User: What surface does this minibinder cover on its target, bacterial membrane alanine aminopeptidase N?

Target sequence: MENSKAYHTEEALNNFYDKYKENTLVMNKYLAIKASSQREGLLQRVIELQNNEVYDVKVPNLVRSLIGGFMGNYKYFHAKNGSGYKFMADKIIEIDKINAQMASRLAGSFKLYKKMNPINQELMKGELERIITTEEISKNSFEILDKIIHV

Starting binder: SVAELERDLENRRLVKRLYERYGRSMMRYYADFLDDGDDPDLRADKREFIKEYRAVSRFLKSEVRRLERELRRARRRQ

Predicted complex (target, then binder):
């Protein structure tokens, strides 16, 4: 059964976490593996993983693993309801206050904006405009997002 | 101990397969975003990704091989 296979996967990942949680090289990729899941509820699980003790938003490699892993998960990043774009925009705004350089790299996830299908383009546009009009948005993020919107 | 090593080995092999799936997903992402032209920042990010991917793959491979050796040793003592 598919549910049985999913249960074994999660058990193996939990066992892996328990054995290697002190190894930062390995734990960076535990987050990435979790973020790449194709199983329903992926976005909610990514949101919850931000509270996991392995994750630290101040550590660029961990942000890349969790949030970057989500960005590469096309099924959920490009979801038709726009929830992936909203989540990414929220992360850019939040991280911009912590590390503007890292936030501007995440903003790069929208670089294909003009090449997206009309539905996804419109959803992206709304989120791009929300980010760029955020008060106190960093110069780094503003410049990249302004280019994406007006090129 | 044999049973424990067998479970550990099965779990590590599964994690290695999941990591390889993640790697394929990211390579597809890089291919899609580099298809339309030069992006030096994205190319640098891809190079960094490949470096990290190789390092973790080597670690997972070595852990699987270590467990395989330990299992063979434990079975001989049984």
């Amino acid at each position: 059964m598919e549910n049985s296979k999913a249960y074994h996967t999660e058990e193996a990942l939990n066992n892996f976490y328990d054995k290697y949680k002190e190894n930062t090289l390995v734990m960076n990729k535990y987050l990435a593996i979790k973020a790449s899941s194709q199983r329903e509820g992926l976005l909610q699980r990514v949101i919850e993983l931000q509270n996991n003790e392995v994750y630290d938003v101040k550590v660029p490699n961990l942000v890349r693993s969790l949030i970057g892993g989500f960005m590469g998960n096309y099924k959920y990043f490009h979801a038709k309801n726009g929830s992936g774009y909203k989540f990414m925009a929220d992360k850019i705004i939040e991280i911009d206050k912590i590390n503007a350089q890292m936030a501007s790299r995440l903003a790069g996830s929208f670089k294909l904006y003009k090449k997206m299908n009309p539905i996804n383009q419109e959803l992206m546009k709304g989120e791009l405009e929300r980010i760029i009009t955020t008060e106190e948005i960093s110069k780094n993020s503003f410049e990249i997002l302004d280019k994406i919107i007006h090129v | 101990s044999v049973a424990e090593l067998e479970r550990d080995l099965e779990n590590r092999r599964l994690v290695k397969r999941l990591y390889e799936r993640y790697g394929r997903s990211m390579m597809r992402y890089y291919a899609d975003f580099l298809d339309d032209g030069d992006d030096p920042d994205l190319r640098a990010d891809k190079r960094e990704f490949i470096k990290e991917y190789r390092a973790v793959s080597r670690f997972l491979k070595s852990e699987v091989r270590r467990l395989e050796r330990e299992l063979r040793r434990a079975r001989r003592r049984q």

Advisor: It covers a largely helical face. The target's Ala12, Phe16, Tyr20, Val26 and Ile33 form a mostly nonpolar patch, and the surface continues past Ser36 to Tyr74 and Leu112, with lysines and arginines along the way. The binder meets it with two helices and the loop between them. All structures and binding effects here are computed, not measured.

User: The binder's Phe59, in helix 2, rests against the target's Tyr20 and Val26. Does Phe59→Val help or hurt?

Advisor: It is predicted to hurt. The mutant has no reliably modelled pose, but valine is probably too short to fill the ring's place.

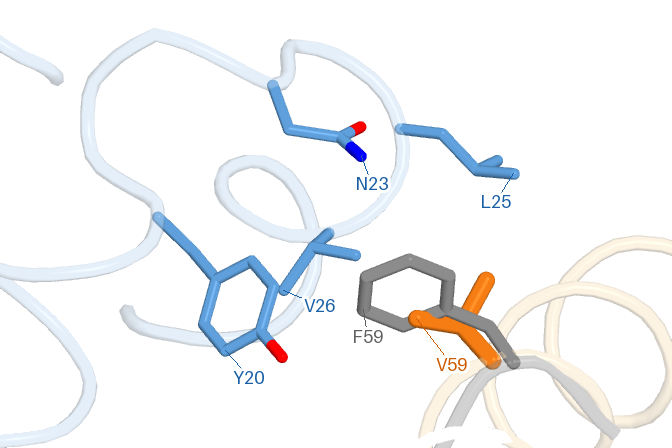
Phe59→Val is shown with the old side chain gray, the new one orange, and target residues including Tyr20 and Val26 blue. Here and below, any dashes link polar atoms that lie close in one sampled model; the description keeps to bonds found in a majority of the models.

User: In helix 1, the binder's Tyr22 lies against the target's Ala32 and Ser36. Is Tyr22→Pro predicted to be the better binder?

Advisor: No, it is predicted to be far worse, with no dependable pose. Proline removes the ring and a backbone hydrogen bond donor, so it likely damages both the contact and the helix.

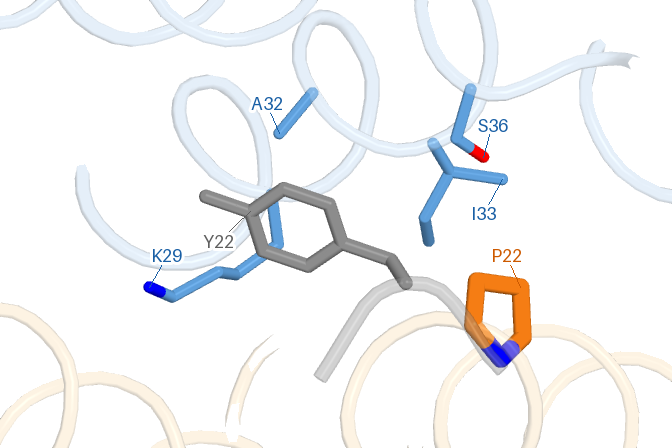
Tyr22→Pro is shown beside the target's Ala32, Ile33 and Ser36.

User: The binder's Ser25, in helix 1, only grazes the target's Gly72. What is the impact of Ser25→Gln on binding strength?

Advisor: Predicted binding strength increases greatly, and this mutant becomes the working design. Gln25 hydrogen bonds to the backbone of the target's Ser36 and nestles against that residue and Asn73. The binder's Arg21 also gains a hydrogen bond to Ser36, and its Asp36 meets the target's Leu112. Glutamine apparently spans a gap that serine cannot.

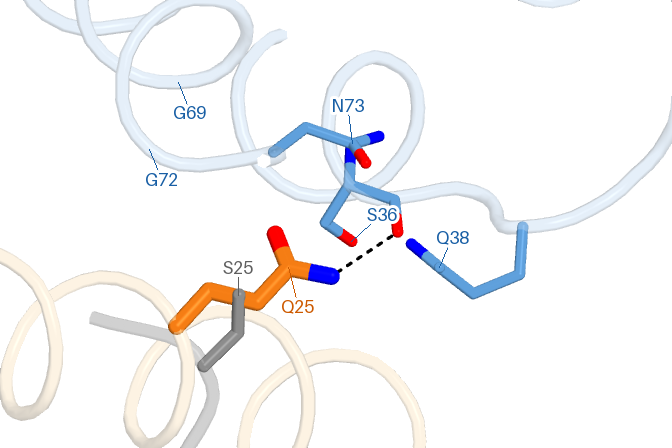
Ser25→Gln is shown with the target's Ser36, Gly72 and Asn73.

User: The binder's Asp32, ending helix 1, hydrogen bonds to the target's Tyr74. Does Asp32→Met help or hurt?

Advisor: It helps predicted binding and joins the working design. Met32 lies against the target's Tyr74 and Leu112, which suggests that nonpolar contact suits this spot better than a charged hydrogen bond partner. The binder's Tyr29 takes over from its Phe33 against the target's Ser109, its Glu48 gains a salt bridge to the target's Arg105, and its Asp36 leaves Leu112.

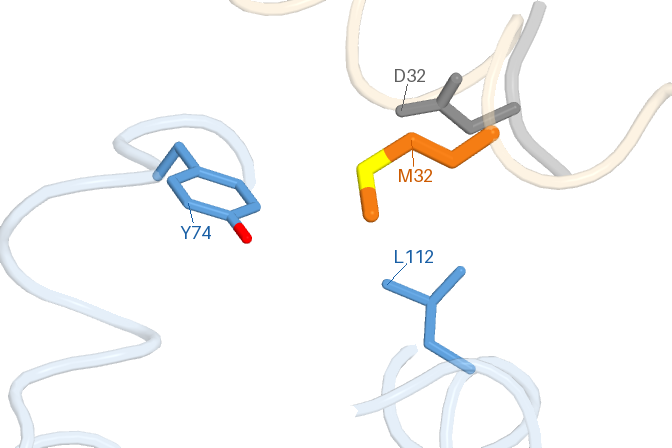
Asp32→Met is shown with the target's Tyr74 and Leu112.

User: The binder's loop residue Asp36 forms a salt bridge with the target's Lys115, and Ala55 in helix 2 brushes the target's Leu25. Is Asp36→Glu/Ala55→Tyr predicted to bind better?

Advisor: No, it is predicted to be comparable and is not kept. Glu36 finds no lasting partner, while Tyr55 settles against Leu25. A loss and a gain may cancel, or both may matter little.

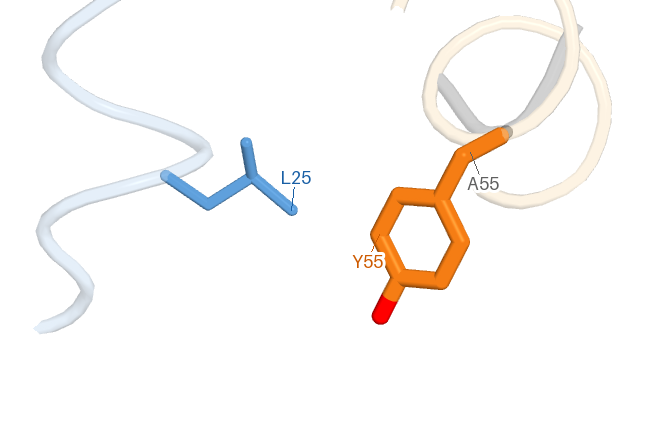
Ala55→Tyr is shown beside the target's Leu25.

User: The binder's Leu14, in helix 1, touches the target's Ala12, and its Val56, in helix 2, touches the target's Leu25 and Lys29. How does Leu14→Glu/Val56→Phe affect binding strength?

Advisor: Computed binding strength increases, and both replacements enter the working design. Glu14 hydrogen bonds to the target's Thr9 while staying against Ala12, and Phe56 reaches the target's Phe16, Val26 and Lys29. Among other shifts, the binder's Arg12 moves from the target's Tyr20 to Phe16. The hydrogen bond or fuller coverage of the nonpolar patch could explain the gain, but neither replacement is tested alone.

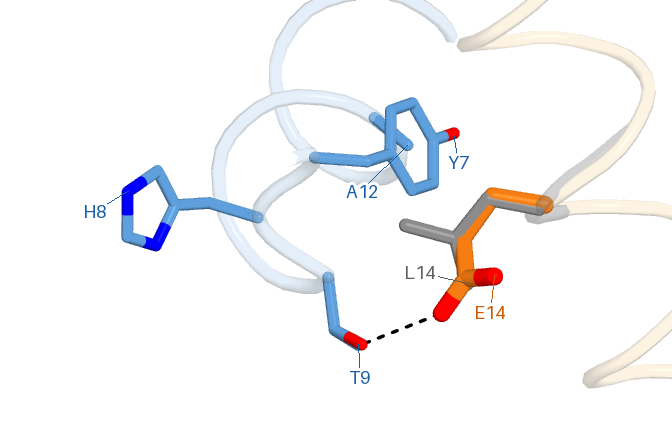
Leu14→Glu is shown with the target's His8, Thr9 and Ala12.

User: The binder's Arg12, in helix 1, now touches the target's Phe16 and sits near its similarly charged Lys19. Does Arg12→Ile help or hurt?

Advisor: Neither, by prediction, so arginine stays. Ile12 keeps the Phe16 contact and removes the like charge, but the binder's Leu60 loses touch with Phe16, perhaps offsetting any benefit.

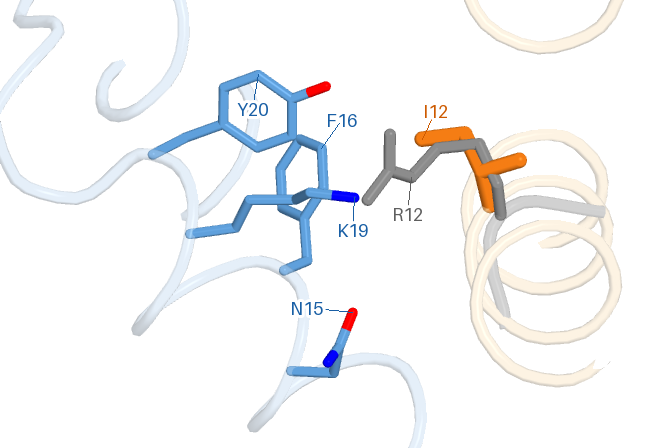
Arg12→Ile is shown with the target's Phe16 and Lys19.

User: The binder's Met26, in helix 1, skims the target's Gly68 and Gly72. Is Met26→Gln expected to be the better binder?

Advisor: No, it is predicted to be comparable and is set aside. Gln26 only skims the same glycines and the target's Gly69, so probably neither side chain contributes much.

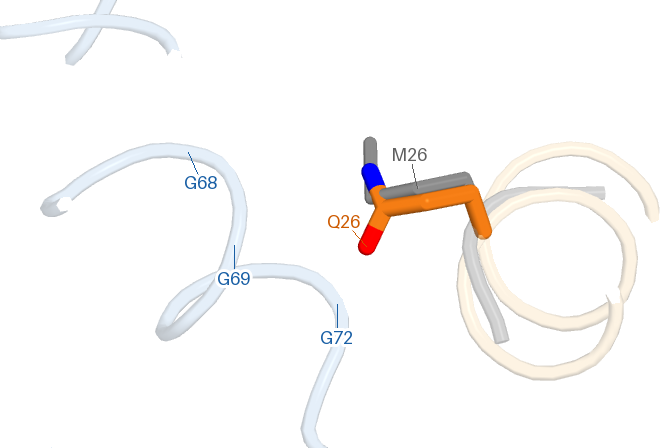
Met26→Gln is shown near the target's Gly68, Gly69 and Gly72.

User: The binder's Phe33, in the loop, leans on the target's Lys111 and Leu112. What does Phe33→Leu do to binding strength?

Advisor: Modelled strength is essentially unaffected, so phenylalanine remains. Leu33 touches the same residues, suggesting that a ring is not required. A new salt bridge from the binder's Asp35 to the target's Lys115 brings no evident gain.

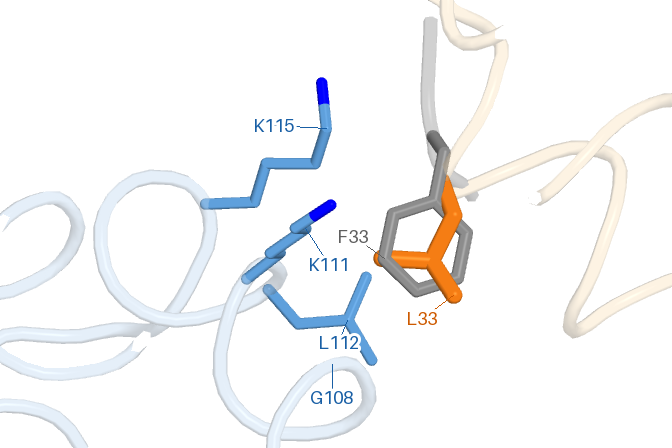
Phe33→Leu is shown with the target's Lys111 and Leu112.

User: The binder's Arg21, in helix 1, hydrogen bonds to the backbone and side chain of the target's Ser36. Does Arg21→Gln help or hurt?

Advisor: It is predicted to do neither and is not kept. Gln21 retains the bond to the backbone, which may be enough, or this position may contribute little.

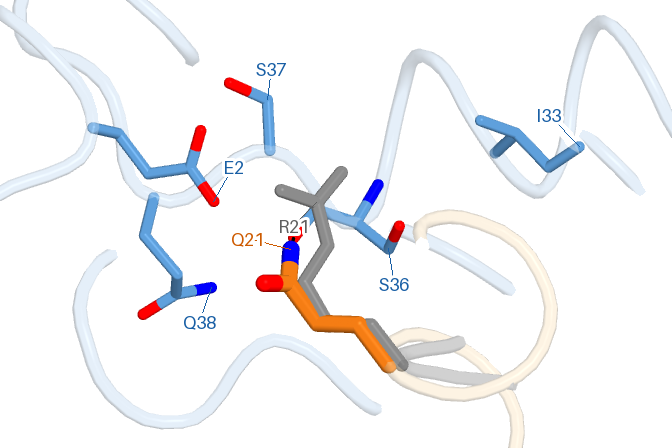
Arg21→Gln is shown with the target's Ser36, Ser37 and Gln38.

User: With the binder's Arg21 bonded to the target's Ser36, and its Met32 against the target's Tyr74 and Leu112, is Arg21→Gln/Met32→Leu predicted to bind better?

Advisor: No, it is predicted to be comparable, and the working design stands. Gln21 now makes only glancing contact, so the arginine's hydrogen bonds seem dispensable. Leu32 keeps methionine's partners and adds a backbone hydrogen bond to the target's Lys115, consistent with a site that accepts either nonpolar side chain.

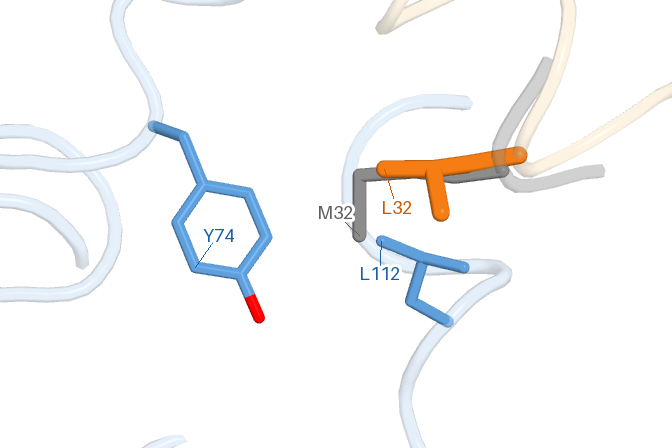
Met32→Leu is shown with the target's Tyr74 and Leu112.

User: The binder's Gly37, in the loop, has no lasting contact with the target. What is the impact of Gly37→Thr?

Advisor: Predicted binding strength is about the same, so glycine stays. Thr37 finds no partner either, and the loop appears to tolerate its bulk.

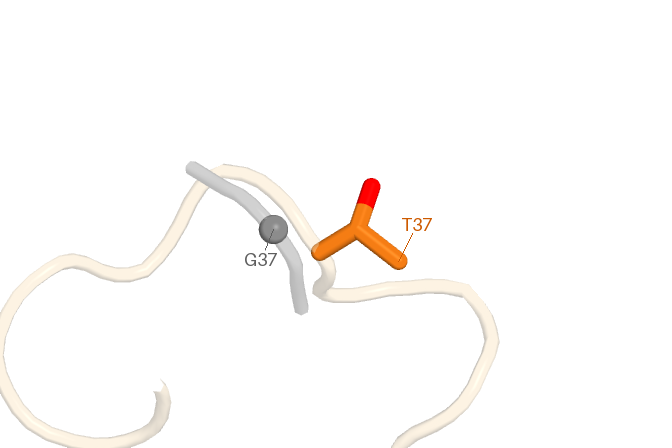
Gly37→Thr is shown with no target residue close enough to draw.

User: The binder's Arg43 and Ser57, in helix 2, also lack stable target contacts. Does Arg43→Lys/Ser57→Val help or hurt?

Advisor: Neither, as computed, and the pair is dropped. The new side chains do not engage the target, which likely explains it. The binder's Arg21 loses its bond to the target's Ser36 backbone at no apparent cost.

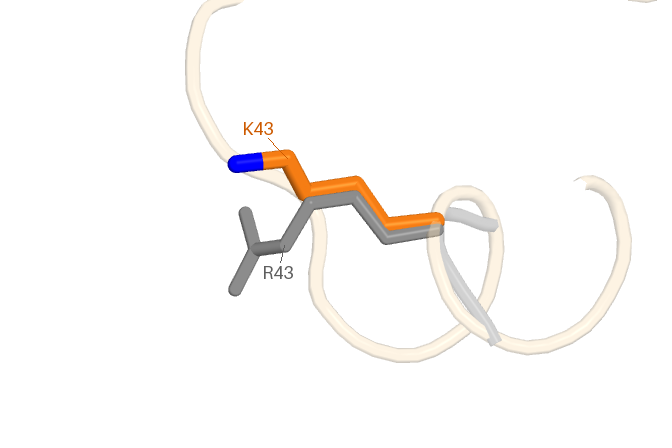
Arg43→Lys is shown with no target residue nearby.

User: The binder's Arg12 touches the target's Phe16 near Lys19, and its Met26 brushes the target's Gly68 and Gly72. Is the combination Arg12→Ile/Met26→Gln predicted to be better?

Advisor: No, it is predicted to be comparable and is not adopted. Ile12 holds Phe16, the binder's Leu60 again loses it, and Gln26 remains marginal. Pairing these neutral replacements reveals no hidden benefit.

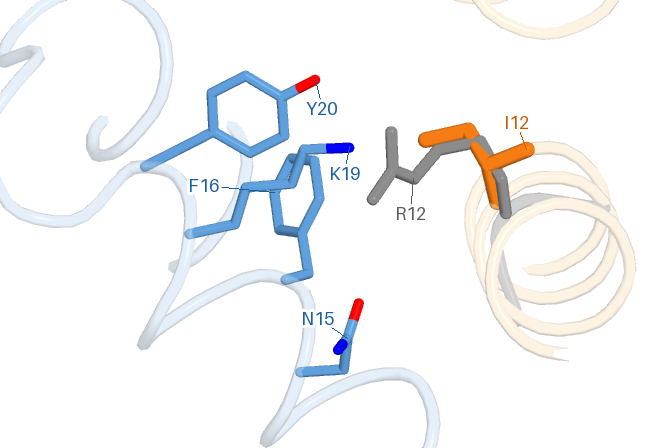
Arg12→Ile is shown with the target's Asn15, Phe16, Lys19 and Tyr20.

User: The binder's Leu42, in helix 2, just reaches the target's Lys111. How does Leu42→Asp affect binding strength?

Advisor: Computed strength is essentially unchanged, so leucine remains. Asp42 does form a salt bridge with Lys111, but such a pair may gain little over the same charges interacting with water.

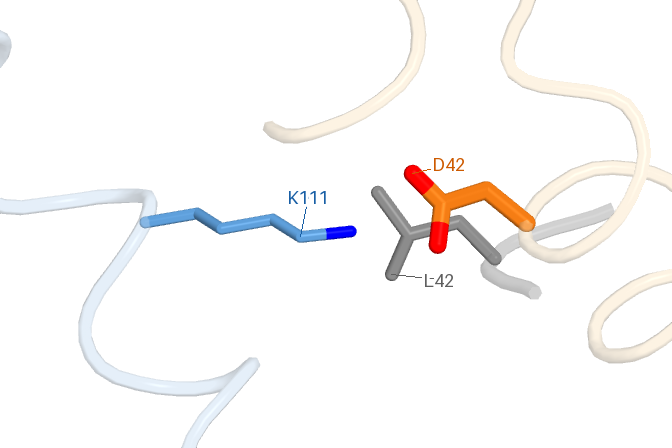
Leu42→Asp is shown beside the target's Lys111.

User: The binder's Asn11, in helix 1, sits against the target's Ala12. Does Asn11→Ala help or hurt?

Advisor: Neither, according to the prediction, and asparagine stays. Ala11 touches the target's Ala12 and Asn15, and the binder's Asp8 gains a hydrogen bond to Asn15. A methyl group seems sufficient here.

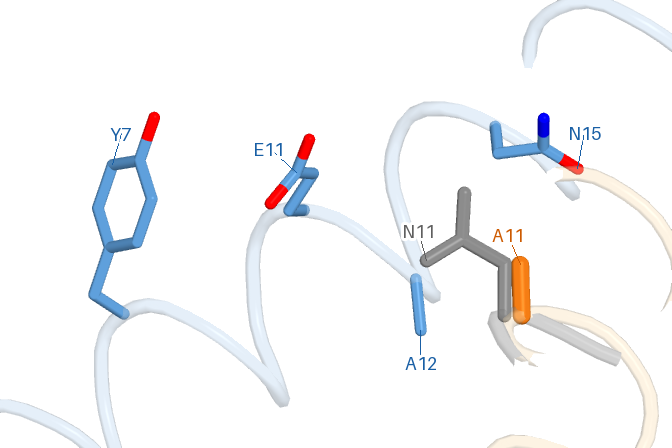
Asn11→Ala is shown with the target's Ala12 and Asn15.

User: The binder's Glu52, in helix 2, forms a salt bridge with the target's Lys29. Is Glu52→Asp predicted to be the better binder?

Advisor: No, it is predicted to be comparable, so glutamate is retained. Asp52 preserves the bridge, suggesting that either length can reach.

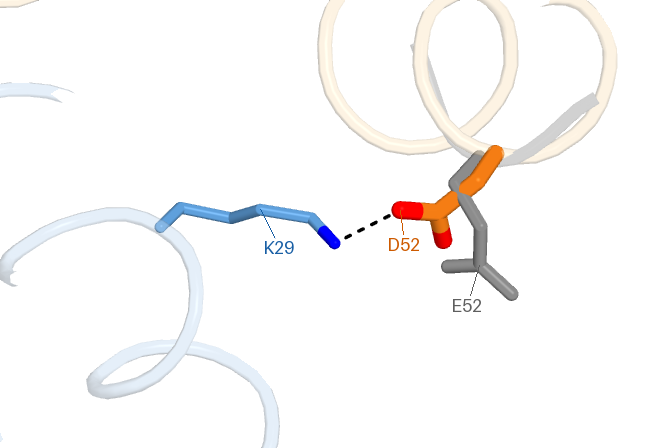
Glu52→Asp is shown beside the target's Lys29.

User: The binder's Arg12 rests on the target's Phe16, and its Glu63, in helix 2, hydrogen bonds to the target's Tyr20. What is the impact of Arg12→Lys/Glu63→His?

Advisor: Predicted binding strength is about level, and neither is kept. Lys12, still near the target's Lys19, now bonds to Tyr20, while His63 only grazes both. The binder's Phe59 and Leu60 lose the target's Val26 and Phe16, respectively. The contacts do not clearly explain why those losses are tolerated.

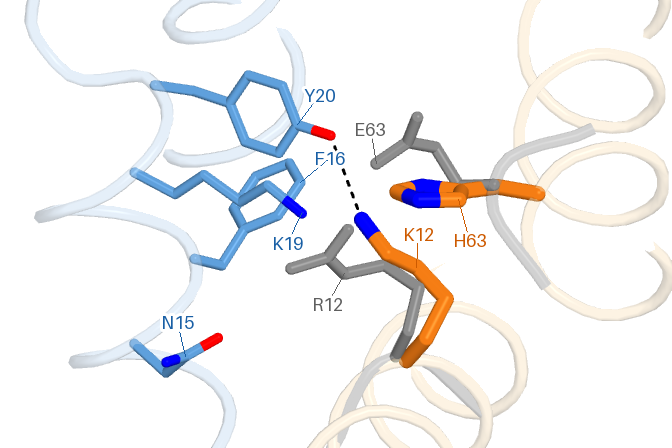
Arg12→Lys/Glu63→His is shown with the target's Phe16, Lys19 and Tyr20.

User: The binder's Arg12 contacts the target's Phe16, and its Tyr22 covers the target's Ala32 and Ser36. Does Arg12→Val/Tyr22→Arg help or hurt?

Advisor: It hurts predicted binding and is discarded. Val12 has no stable contact, while Arg22 still meets Ala32 and Ser36. Among other shifts, the binder's Tyr29 leaves the target's Ser109. Arginine may be a poor substitute for the ring, or valine may be too short, but the pair cannot separate these effects.

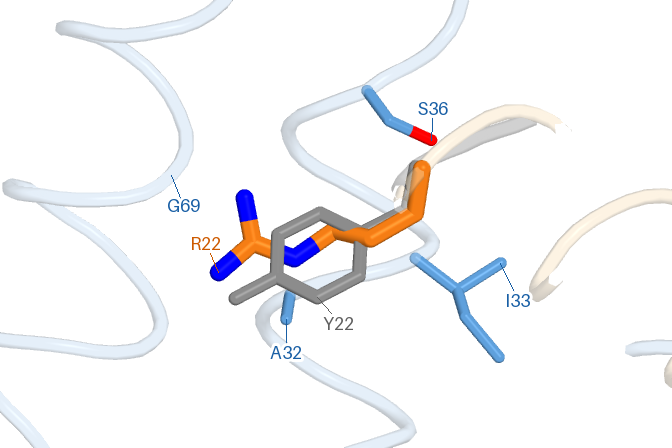
Tyr22→Arg is shown with the target's Ala32, Ile33 and Ser36.

User: Which design is best overall?

Advisor: The working design carrying Leu14→Glu/Ser25→Gln/Asp32→Met/Val56→Phe is predicted to bind far better than the start, and its interface is modelled with confidence.

Final binder: SVAELERDLENRREVKRLYERYGRQMMRYYAMFLDDGDDPDLRADKREFIKEYRAFSRFLKSEVRRLERELRRARRRQ

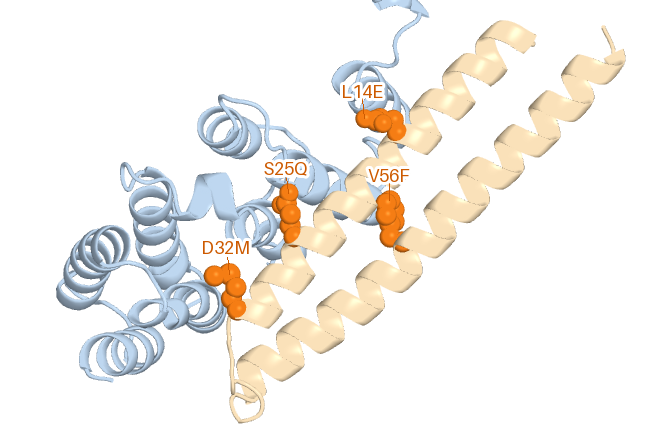
The final complex is shown with the target pale blue, the binder pale orange, and side chains that differ from the start as orange spheres.

User: What does this target want from a binder?

Advisor: The predictions favor nonpolar and aromatic cover over the target's Ala12, Phe16, Tyr20, Val26, Ala32 and Ile33, supplied by the binder's Val15, Leu18, Tyr19, Tyr22, Phe56, Phe59 and Leu60. At binder position 25 they favor glutamine, which reaches the backbone of the target's Ser36 and gives the largest predicted gain. At positions 32 and 33 they favor sizeable nonpolar side chains around the target's Leu112, with leucine serving about as well at either. The binder's Glu14 and Phe56 are supported only as a pair.

Acidic binder residues at 39, 45, 48 and 52 match the target's Lys111, Arg105, Arg64 and Lys29, although another salt bridge from position 42 adds no predicted strength. The replacements tried alone at binder positions 11, 12, 21, 26 and 37 also change little. The predictions argue against proline at position 22 in helix 1, against shrinking Phe59 to valine, and against combining valine at 12 with arginine at 22.